# Redesigning a minibinder against a DUF6881 protein

The target was a DUF6881 domain-containing protein from Bacillota.

Target sequence: MKDLCQYGNRPEDEWEILPWIPDPRPPFKIWVKPEQIAPFFLIPHHPYAISLLLKISDGFRIEEFCRLGLTGSSEDWERLVQGVIREFEENNSGVDLFHFDSDEDVFCVYSQYIDDLMLLSKMIWAACDDVKVMRTYLGVIEYIKLFWEDASEGEPPVILYEVDIESDRLVRRSIDIFMDGHTRNIPDLYDGAIEITPIPTVEELNAHVWGEEFHACIIEKAEFEAIWENRTYNGEIKGQCCRGGT

Starting binder: MEIIHWVQERKDADGNTIYVLTIFIELDGNFYIFLIPVDSLDLTDDEVDSYIENALEEIEEHQ

Folding the sequences together gives this model.
């Protein structure tokens, strides 16, 4: 499994950028065979940008994304690669080296510096090696179930949040759950013309940062997605203190 | 065959300013990339053509 996440390596090459380039820093030469970076591919752009692309229909690593509660969409790939870029920039003193140009069918990252893009591609390949490594770079989505004790009539006593930790804990999606178990899906809080408030951690919520009427726990993406798709909730309505959160 | 080139300012490992000519060549589905230190951002067309000819010769030698 791991050997397929290295630059499309061959048995005798072990993971090298090019057979005849010993040092990737200038001055140097790089030869990139398509199989070394597959399923990614390169497209040069005039006047001076190079793009690394992936067709989403190829389904590359889709099972691994699914284990992390994602779908392997171009947006999911951008999130993974944003994590990789943060590590790149910590180690290489550059900022603003890479840019995304994805659509729903194609993931795309580009740079005017081909050597940086090739190093990033190696880091992306390593990052998608297995779910644990992917979580290290993605480690940004929490699913929170919030109980609202004494919610008024017409207010949801349970709210589910899909929280983007790396976007200052802003909500991506949420689900309002009402006393009879019906739900209301909220696909983008920005479209509601309401100021977006960062969601505190479960620990902070249970320490009553929003007040004593709120309690919260972590849930799995599978629970969130099931409720999102089925539009009904059969779980607990009353708030509880979760896992020693006091 | 696609050939794209540009020159840009970079820093070497010691923090000195260097100028680097990048040549990107797509040939038969393969990508060949040359990063060549040069004396200036302003290369003449003849200088660039000479670097490209040398790059193409190196590619032929490795095939």
């Amino acid at each position: 499994m791991k050997d397929l996440c290295q630059y499309g390596n061959r048995p005798e090459d072990e993971w090298e950028i090019l057979p005849w380039i010993p040092d990737p820093r200038p001055p140097f030469k790089i030869w990139v065979k398509p199989e070394q970076i597959a399923p990614f591919f390169l497209i040069p752009h005039h006047p001076y940008a190079i793009s690394l692309l992936l067709k989403i229909s190829d389904g590359f690593r889709i099972e691994e994304f699914c284990r992390l509660g994602l779908t392997g969409s171009s947006e999911d790939w951008e999130r993974l690669v944003q994590g990789v870029i943060r590590e790149f920039e910590e180690n290489n003193s550059g900022v603003d080296l890479f840019h995304f140009d994805s659509d729903e069918d194609v993931f795309c990252v580009y740079s005017q510096y081909i050597d940086d893009l090739m190093l990033l591609s190696k880091m992306i390949w390593a990052a998608c090696d297995d779910v644990k490594v992917m979580r290290t770079y993605l480690g940004v989505i929490e699913y929170i179930k919030l109980f609202w004790e004494d919610a008024s009539e017409g207010e949801p006593p349970v709210i589910l949040y899909e929280v983007d930790i790396e976007s200052d804990r802003l909500v991506r999606r949420s689900i309002d759950i009402f006393m009879d178990g019906h739900t209301r899906n909220i696909p983008d809080l920005y479209d509601g013309a309401i100021e977006i408030t960062p969601i505190p951690t479960v620990e902070e919520l249970n320490a009553h940062v929003w007040g004593e009427e709120f309690h919260a726990c972590i849930i799995e993406k599978a629970e969130f997605e099931a409720i999102w798709e089925n539009r009904t909730y059969n779980g607990e309505i009353k708030g509880q203190c979760c896992r020693g959160g006091t | 065959m696609e050939i794209i080139h540009w020159v840009q300012e970079r820093k070497d490992a010691d923090g000195n300013t260097i100028y680097v000519l990048t040549i990107f060549i797509e040939l038969d589905g393969n990508f060949y990339i040359f990063l060549i230190p040069v004396d200036s951002l302003d290369l003449t067309d003849d200088e660039v053509d000479s670097y490209i000819e040398n790059a193409l010769e190196e590619i032929e030698e490795h095939q």

Every structure and binding outcome here was predicted by a model, and none was measured in an assay.

## 1. E2L+Y32S

Benchmarked against the starting design, our first reference, E2L+Y32S ranked about equally for predicted binding and was set aside. Binder Ser32 lost the tyrosine's hydrogen bond to target Trp31 but still touched the ring. Binder Phe34 and Ile59 also closed in on it, perhaps compensating, while Leu2 only grazed target Pro44.

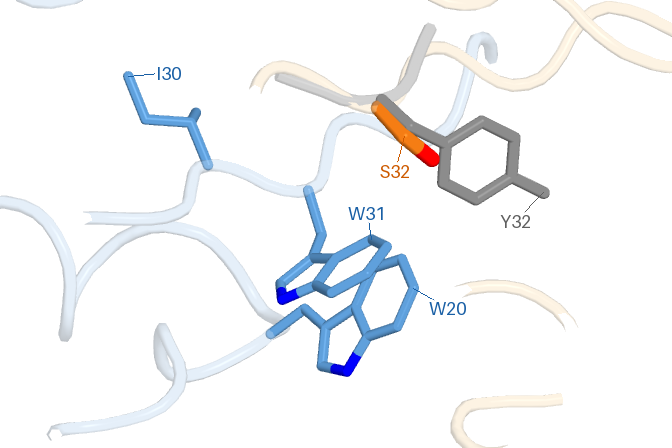
Y32S near target Ile30 and Trp31, with the old side chain gray, the new one orange and target residues blue. Only one of the repeated predictions is pictured each time, with dashes for its possible hydrogen bonds; the text counts only contacts that most of the models share.

## 2. E2I+W6A+E58R

E2I+W6A+E58R was predicted to weaken binding, and the variant could not be placed reliably. Binder Trp6 had rested against target Tyr48 and Ile50, and binder Glu58 had formed a salt bridge with target Lys29. Removing the large ring or reversing the charge could each have contributed.

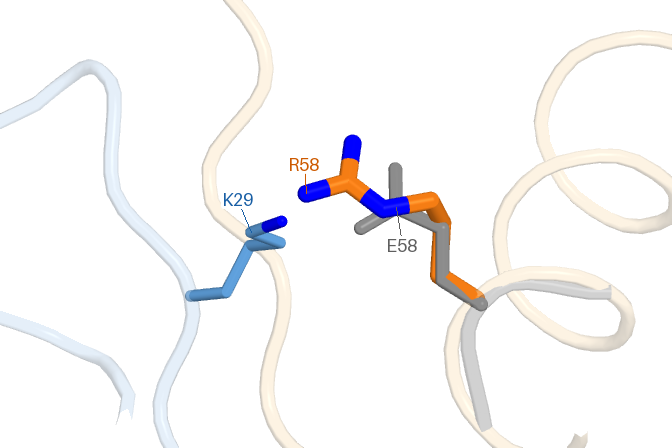
E58R beside target Lys29, overlaid on the reference pose.

## 3. N30F+E58D

In terms of predicted binding, N30F+E58D was neither a gain nor a loss. Binder Phe30 leaned on target Lys33, and the shorter Asp58 kept the salt bridge to target Lys29. The binder shifted, reaching target Trp20 but giving up its hydrogen bond to target Trp31 and a contact with target Pro27.

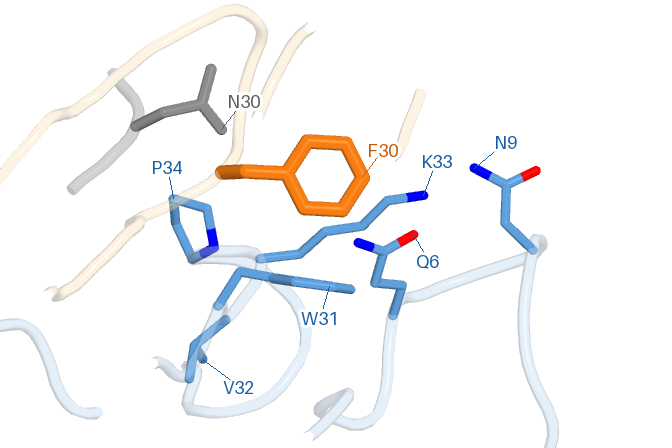
N30F near target Trp31, Val32, Lys33 and Pro34.

## 4. N30Y+E58D+H62M

The N30Y+E58D+H62M change was about neutral for modelled binding, so the starting design remained the reference. Binder Asn30 and His62 had only brushed the target, so there may have been little to lose, but no trustworthy pose was available to check.

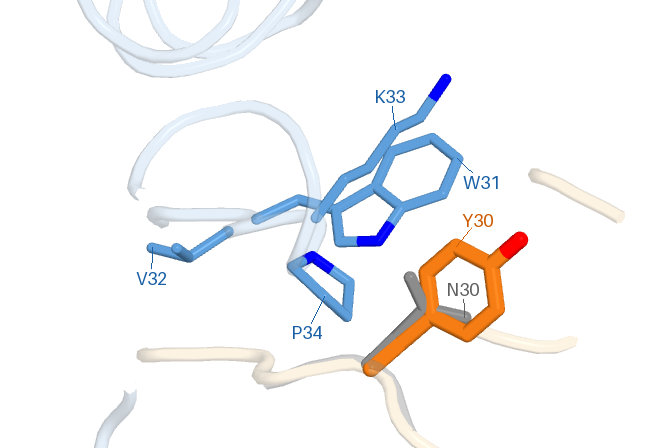
N30Y near target Trp31 and Lys33, overlaid on the reference pose.

## 5. F31R+I33N

The complex bearing F31R+I33N was predicted to be looser, and its geometry was uncertain. Binder Phe31 and Ile33 had paired backbone to backbone with a target strand, their side chains covering target Ile30, Val32, Leu42, Ile114 and Met118. Putting a charge and an amide together on this greasy patch was probably costly.

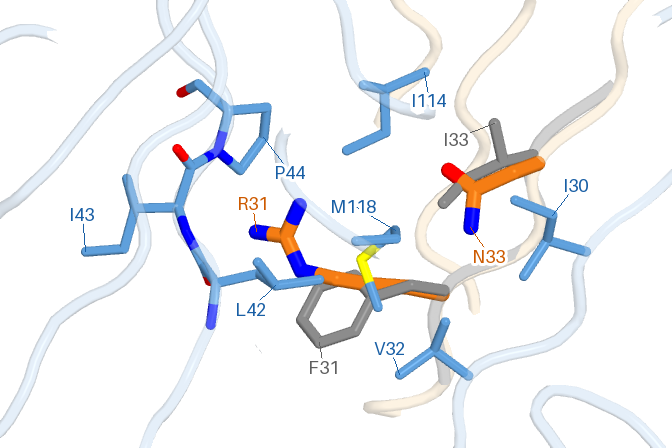
F31R+I33N near target Ile30, Val32, Leu42 and Ile114, overlaid on the reference pose.

## 6. Y32L+F34L

Our model estimated that Y32L+F34L did not appreciably change binding. In a shifted pose, both binder leucines met target Lys29, and Leu32 still touched target Trp31 without the hydrogen bond. Neither of these binder rings seemed essential, though the reference kept them.

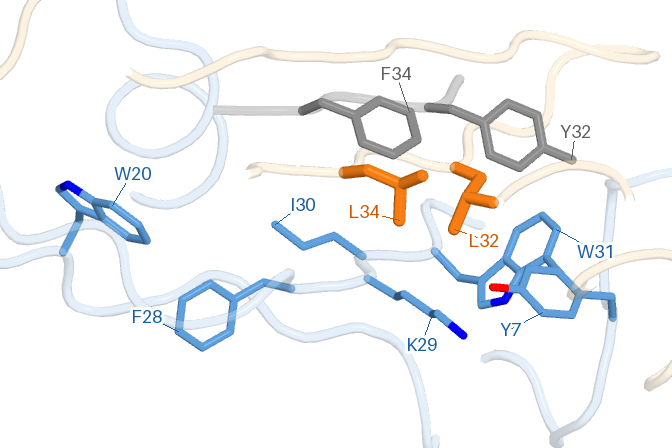
Y32L+F34L near target Lys29 and Trp31.

## 7. E2I+Q8D+N54D

Benchmarked against the reference, E2I+Q8D+N54D ranked far higher for predicted binding and became the new reference. Binder Ile2 grazed target Pro44, Asp8 lay against target Tyr113 as the glutamine had, and binder Asp54 made no lasting contact.

Elsewhere on the binder's first strand, Ile4 reached target Ile50 and Trp6 added target Ala49 and Gln112, while Arg10 lost its salt bridge to target Asp116. The strand may have seated better, but the changed residues' own contacts did not explain so large a gain.

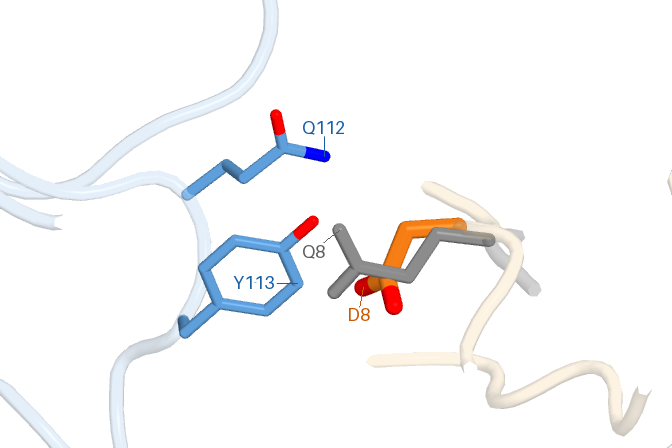
Q8D beside target Gln112 and Tyr113.

## 8. W6R+A13K+L35V

W6R+A13K+L35V weakened predicted binding. Binder Arg6 hydrogen-bonded to the backbone of target Tyr48 but lost the tryptophan's packing across target Tyr48, Ala49 and Ile50. Binder Val35 kept its backbone bond to target Phe28 while trading target Asp115 for Pro26, and binder Lys13 met target Asp23. Losing the broad ring was a plausible cause, though it was not tested alone.

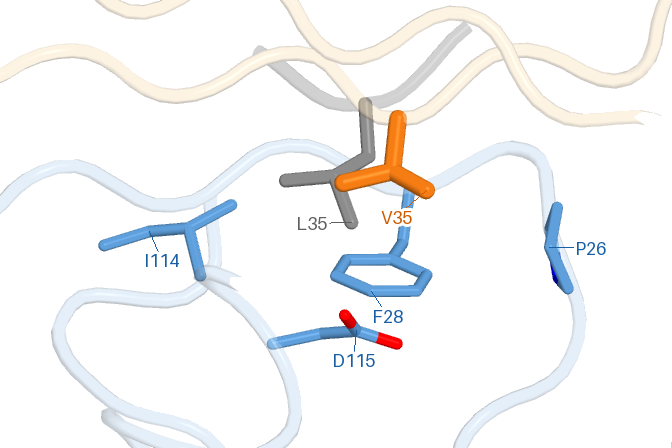
L35V near target Pro26, Phe28 and Asp115.

## 9. W6F+D8W+K11W

For predicted binding, W6F+D8W+K11W was a large step backward, and no dependable pose emerged. Binder Phe6 lacked the ring NH that lets tryptophan donate a hydrogen bond, here to the backbone of target Gln112. Binder Trp8 may also have crowded target Tyr113, whereas binder Lys11 had held no steady contact to lose.

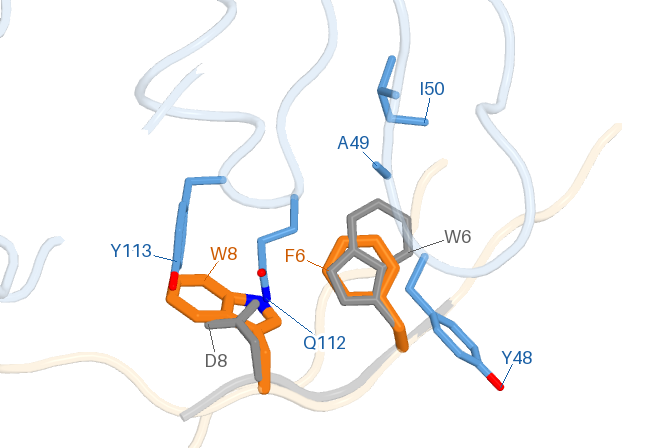
W6F+D8W near target Tyr48, Gln112 and Tyr113, overlaid on the reference pose.

## 10. I33E+H62F

The I33E+H62F change badly hurt modelled binding and left the pose unresolved. Binder Ile33 had nestled among target Ile30, Ile114 and Met118, where a glutamate would probably pay heavily for shedding water. Replacing binder His62, which by now lay against target Trp31, may have added to the cost.

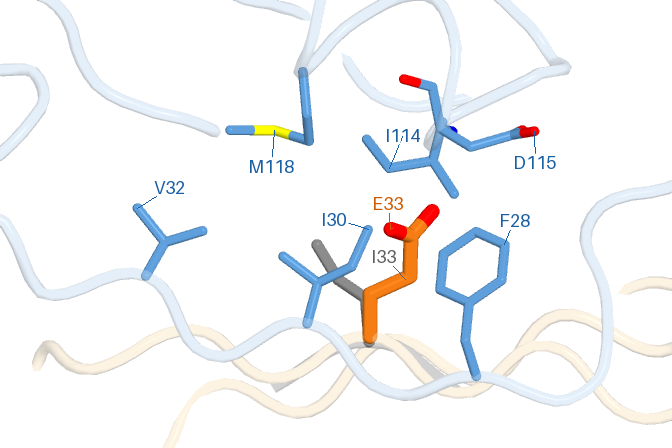
I33E among target Ile30, Ile114 and Met118, overlaid on the reference pose.

## 11. I2K+F31H

The complex bearing I2K+F31H was expected to be far looser, and its arrangement was unclear. Both changes brought polar groups toward nonpolar surface: binder position 2 sat near target Pro44, and binder Phe31 had covered target Val32 and Leu42. Either could have been responsible.

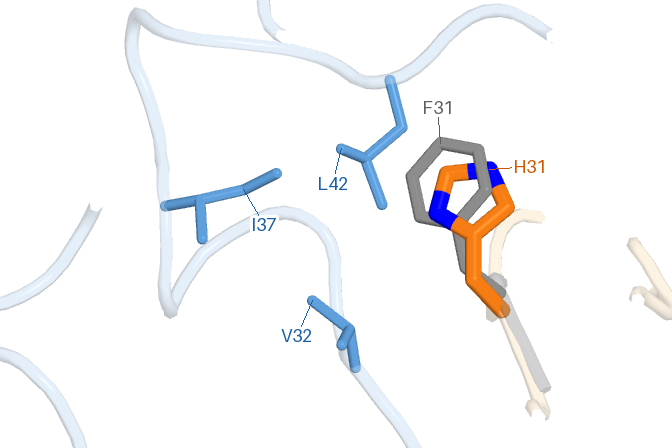
F31H near target Val32, Ile37 and Leu42.

## 12. A13D+N30D+F31L

Our model estimated that A13D+N30D+F31L greatly diminished binding, and it could not settle on a pose. Binder Asp13 may have been repelled by target Asp23, while Asp30 added charge near target Trp31. Binder Leu31 remained hydrophobic but might have fitted target Val32 and Leu42 less well than the ring.

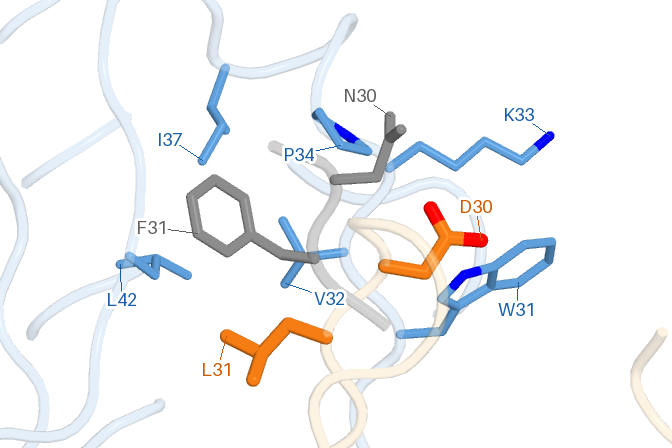
N30D+F31L near target Trp31, Val32 and Leu42.

## 13. D8N+F31N

Benchmarked against the reference, D8N+F31N ranked higher for predicted binding and was carried forward. Binder Asn8 stayed against target Tyr113, and binder Arg10 regained its salt bridge to target Asp116, perhaps because a competing negative charge was gone.

Binder Asn31 lost the ring's packing against target Val32 but kept the backbone bond to it and the contact with target Leu42. Position 31 could therefore tolerate a small polar residue, at least alongside Asn8, so lost hydrophobicity there seemed insufficient to explain the earlier setbacks.

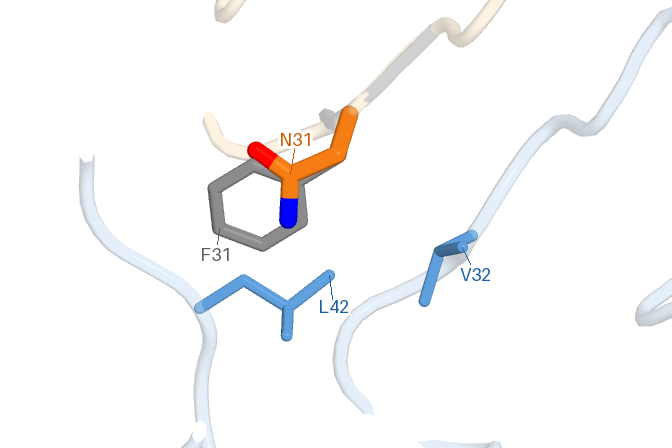
F31N beside target Val32 and Leu42, with the old binder overlaid on the new pose.

## 14. R10N+N30L+I33M

R10N+N30L+I33M was predicted to weaken binding sharply, with no reliable placement. The binder gave up the Arg10 charge that had paired with target Asp115 and Asp116, and the Asn30 amide that had hydrogen-bonded to target Trp31. Flexible Met33 may also have fitted target Ile30 and Ile114 less snugly than branched isoleucine.

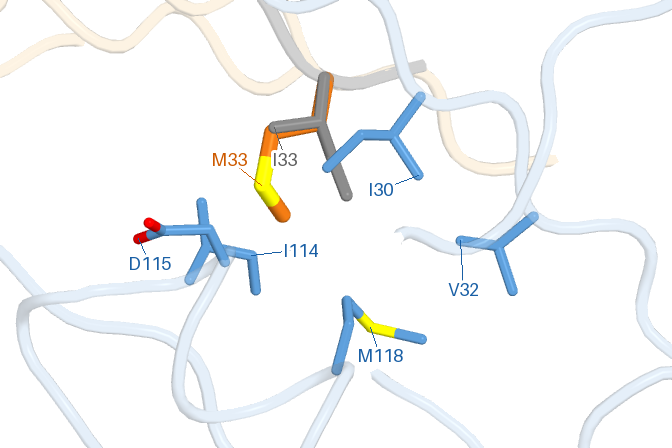
I33M near target Ile30, Ile114 and Met118, overlaid on the reference pose.

## 15. N8D+R10Y

In terms of computed binding, N8D+R10Y was a major setback, and the pose was uncertain. Binder Asp8 had been tolerated in an earlier reference, so suspicion fell mainly on binder Tyr10, which could not replace the arginine's salt bridges to target Asp115 and Asp116.

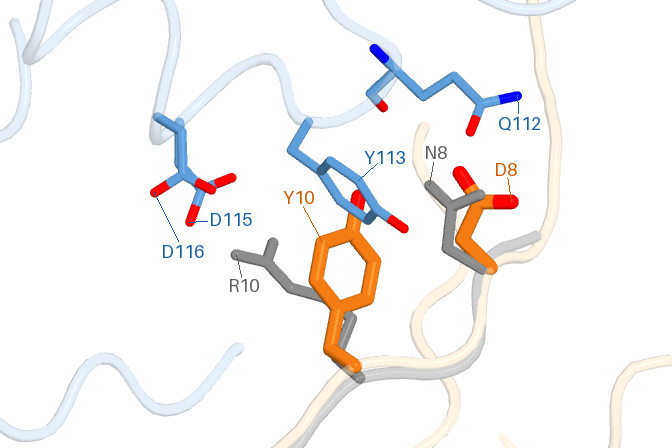
N8D+R10Y near target Tyr113, Asp115 and Asp116, overlaid on the reference pose.

## 16. I18Y+F24Y+N31V

The I18Y+F24Y+N31V change hurt predicted binding, despite a new salt bridge from binder Asp12 to target Arg25. Binder Tyr18 and Val31 kept their predecessors' contacts, whereas Tyr24 traded target Leu42 for Ile114. Its hydroxyl may have suited that nonpolar surface poorly, but the contacts gave no clear answer.

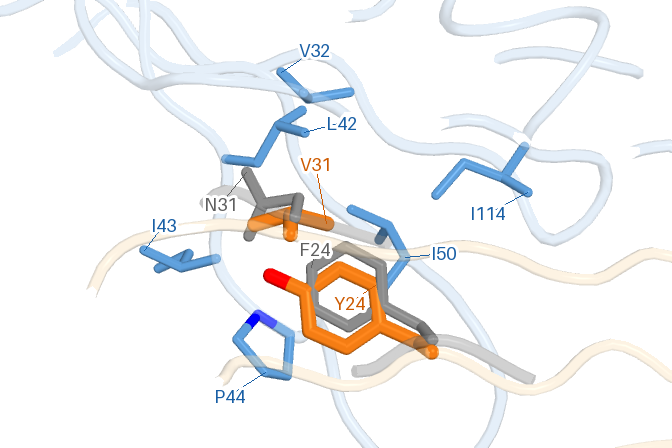
F24Y+N31V near target Val32, Leu42, Ile50 and Ile114.

## 17. T22Q+N31Y

The complex bearing T22Q+N31Y was predicted to be tighter, and this variant became the reference. On the binder's second strand, Thr22 had scarcely reached target Ile114. The longer Gln22 lay against it and hydrogen-bonded to the backbone of target Gln112 and Ile114.

Binder Tyr31 kept the strand pairing, covered target Val32, Ile37 and Leu42, and hydrogen-bonded to that leucine's backbone. Both changes combined packing with polar anchoring, so either could have driven the gain.

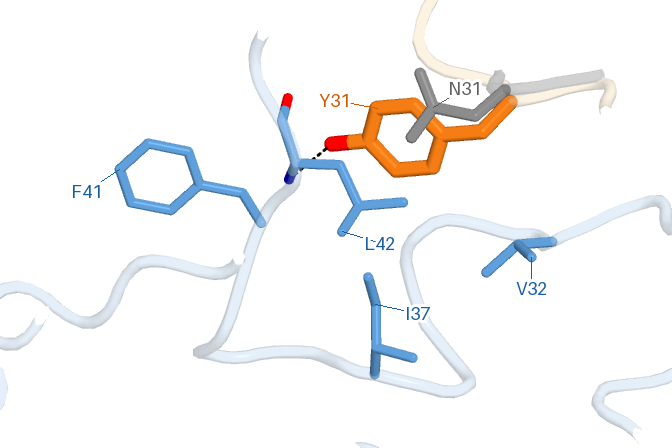
N31Y among target Val32, Ile37, Phe41 and Leu42.

## 18. W6M+E9Y+Y31V

Our model estimated that W6M+E9Y+Y31V greatly diminished binding. Binder Met6 lost contact with target Ala49, Ile50 and Ile114, along with the hydrogen bond to target Gln112. Binder Val31 retained only its backbone bond to target Val32, and Tyr9 merely skimmed target Tyr113. Shrinking two large anchors at once probably explained the drop.

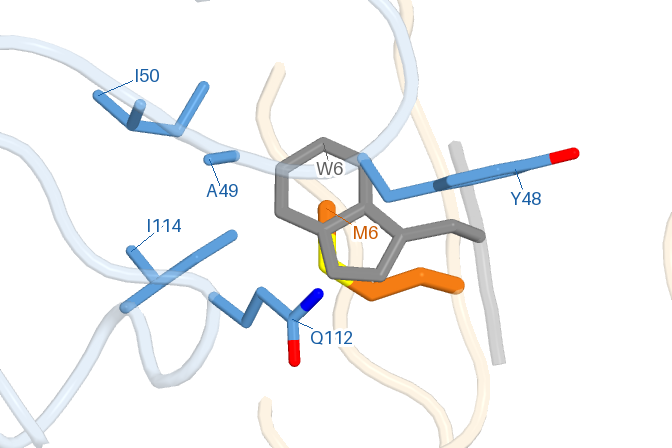
W6M near target Tyr48, Ala49, Ile50, Gln112 and Ile114.

## What this target wants from a binder

The best design came from step 17. It carried E2I+Q8N+T22Q+F31Y+N54D relative to the start, ranked far higher for predicted binding, and had a confidently modelled interface.

Final binder: MIIIHWVNERKDADGNTIYVLQIFIELDGNYYIFLIPVDSLDLTDDEVDSYIEDALEEIEEHQ

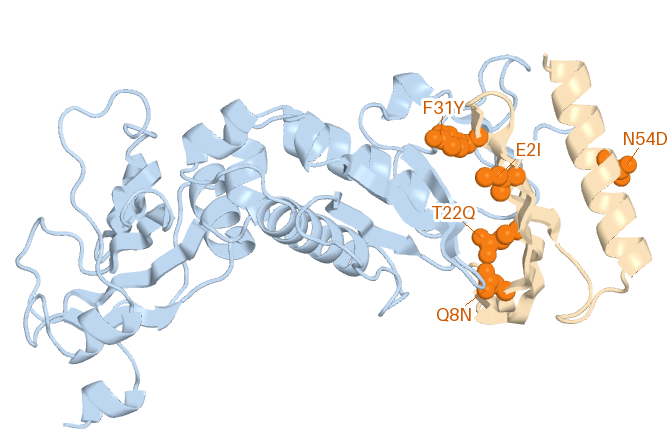
The final complex, with the target pale blue, the binder pale orange and side chains that differ from the start as orange spheres.

The predictions favored a binder strand whose positions 31, 33 and 35 paired with the backbone of target Val32, Ile30 and Phe28. Hydrophobic Ile33 and Leu35 suited that strand, and Tyr31 offered both a ring and a hydrogen bond. Asparagine also served at 31, while arginine, histidine, leucine and valine appeared there only in lower-ranked variants.

On the binder's other strands, the favored residues were a broad Trp6 across target Tyr48, Ile50 and Gln112, a small Asn8 against target Tyr113, and a positive Arg10 by target Asp115. Binder Gln22 supplied an amide long enough to reach the target backbone, and nonpolar Phe24 covered target Leu42 and Ile50. Binder positions 32 and 34 were more forgiving, and either acid at 58 could pair with target Lys29.

The predictions argued against replacing binder Trp6, removing the charge at position 10, or making position 33 polar or charged. Because every step combined changes, these preferences for individual residues remain inferences.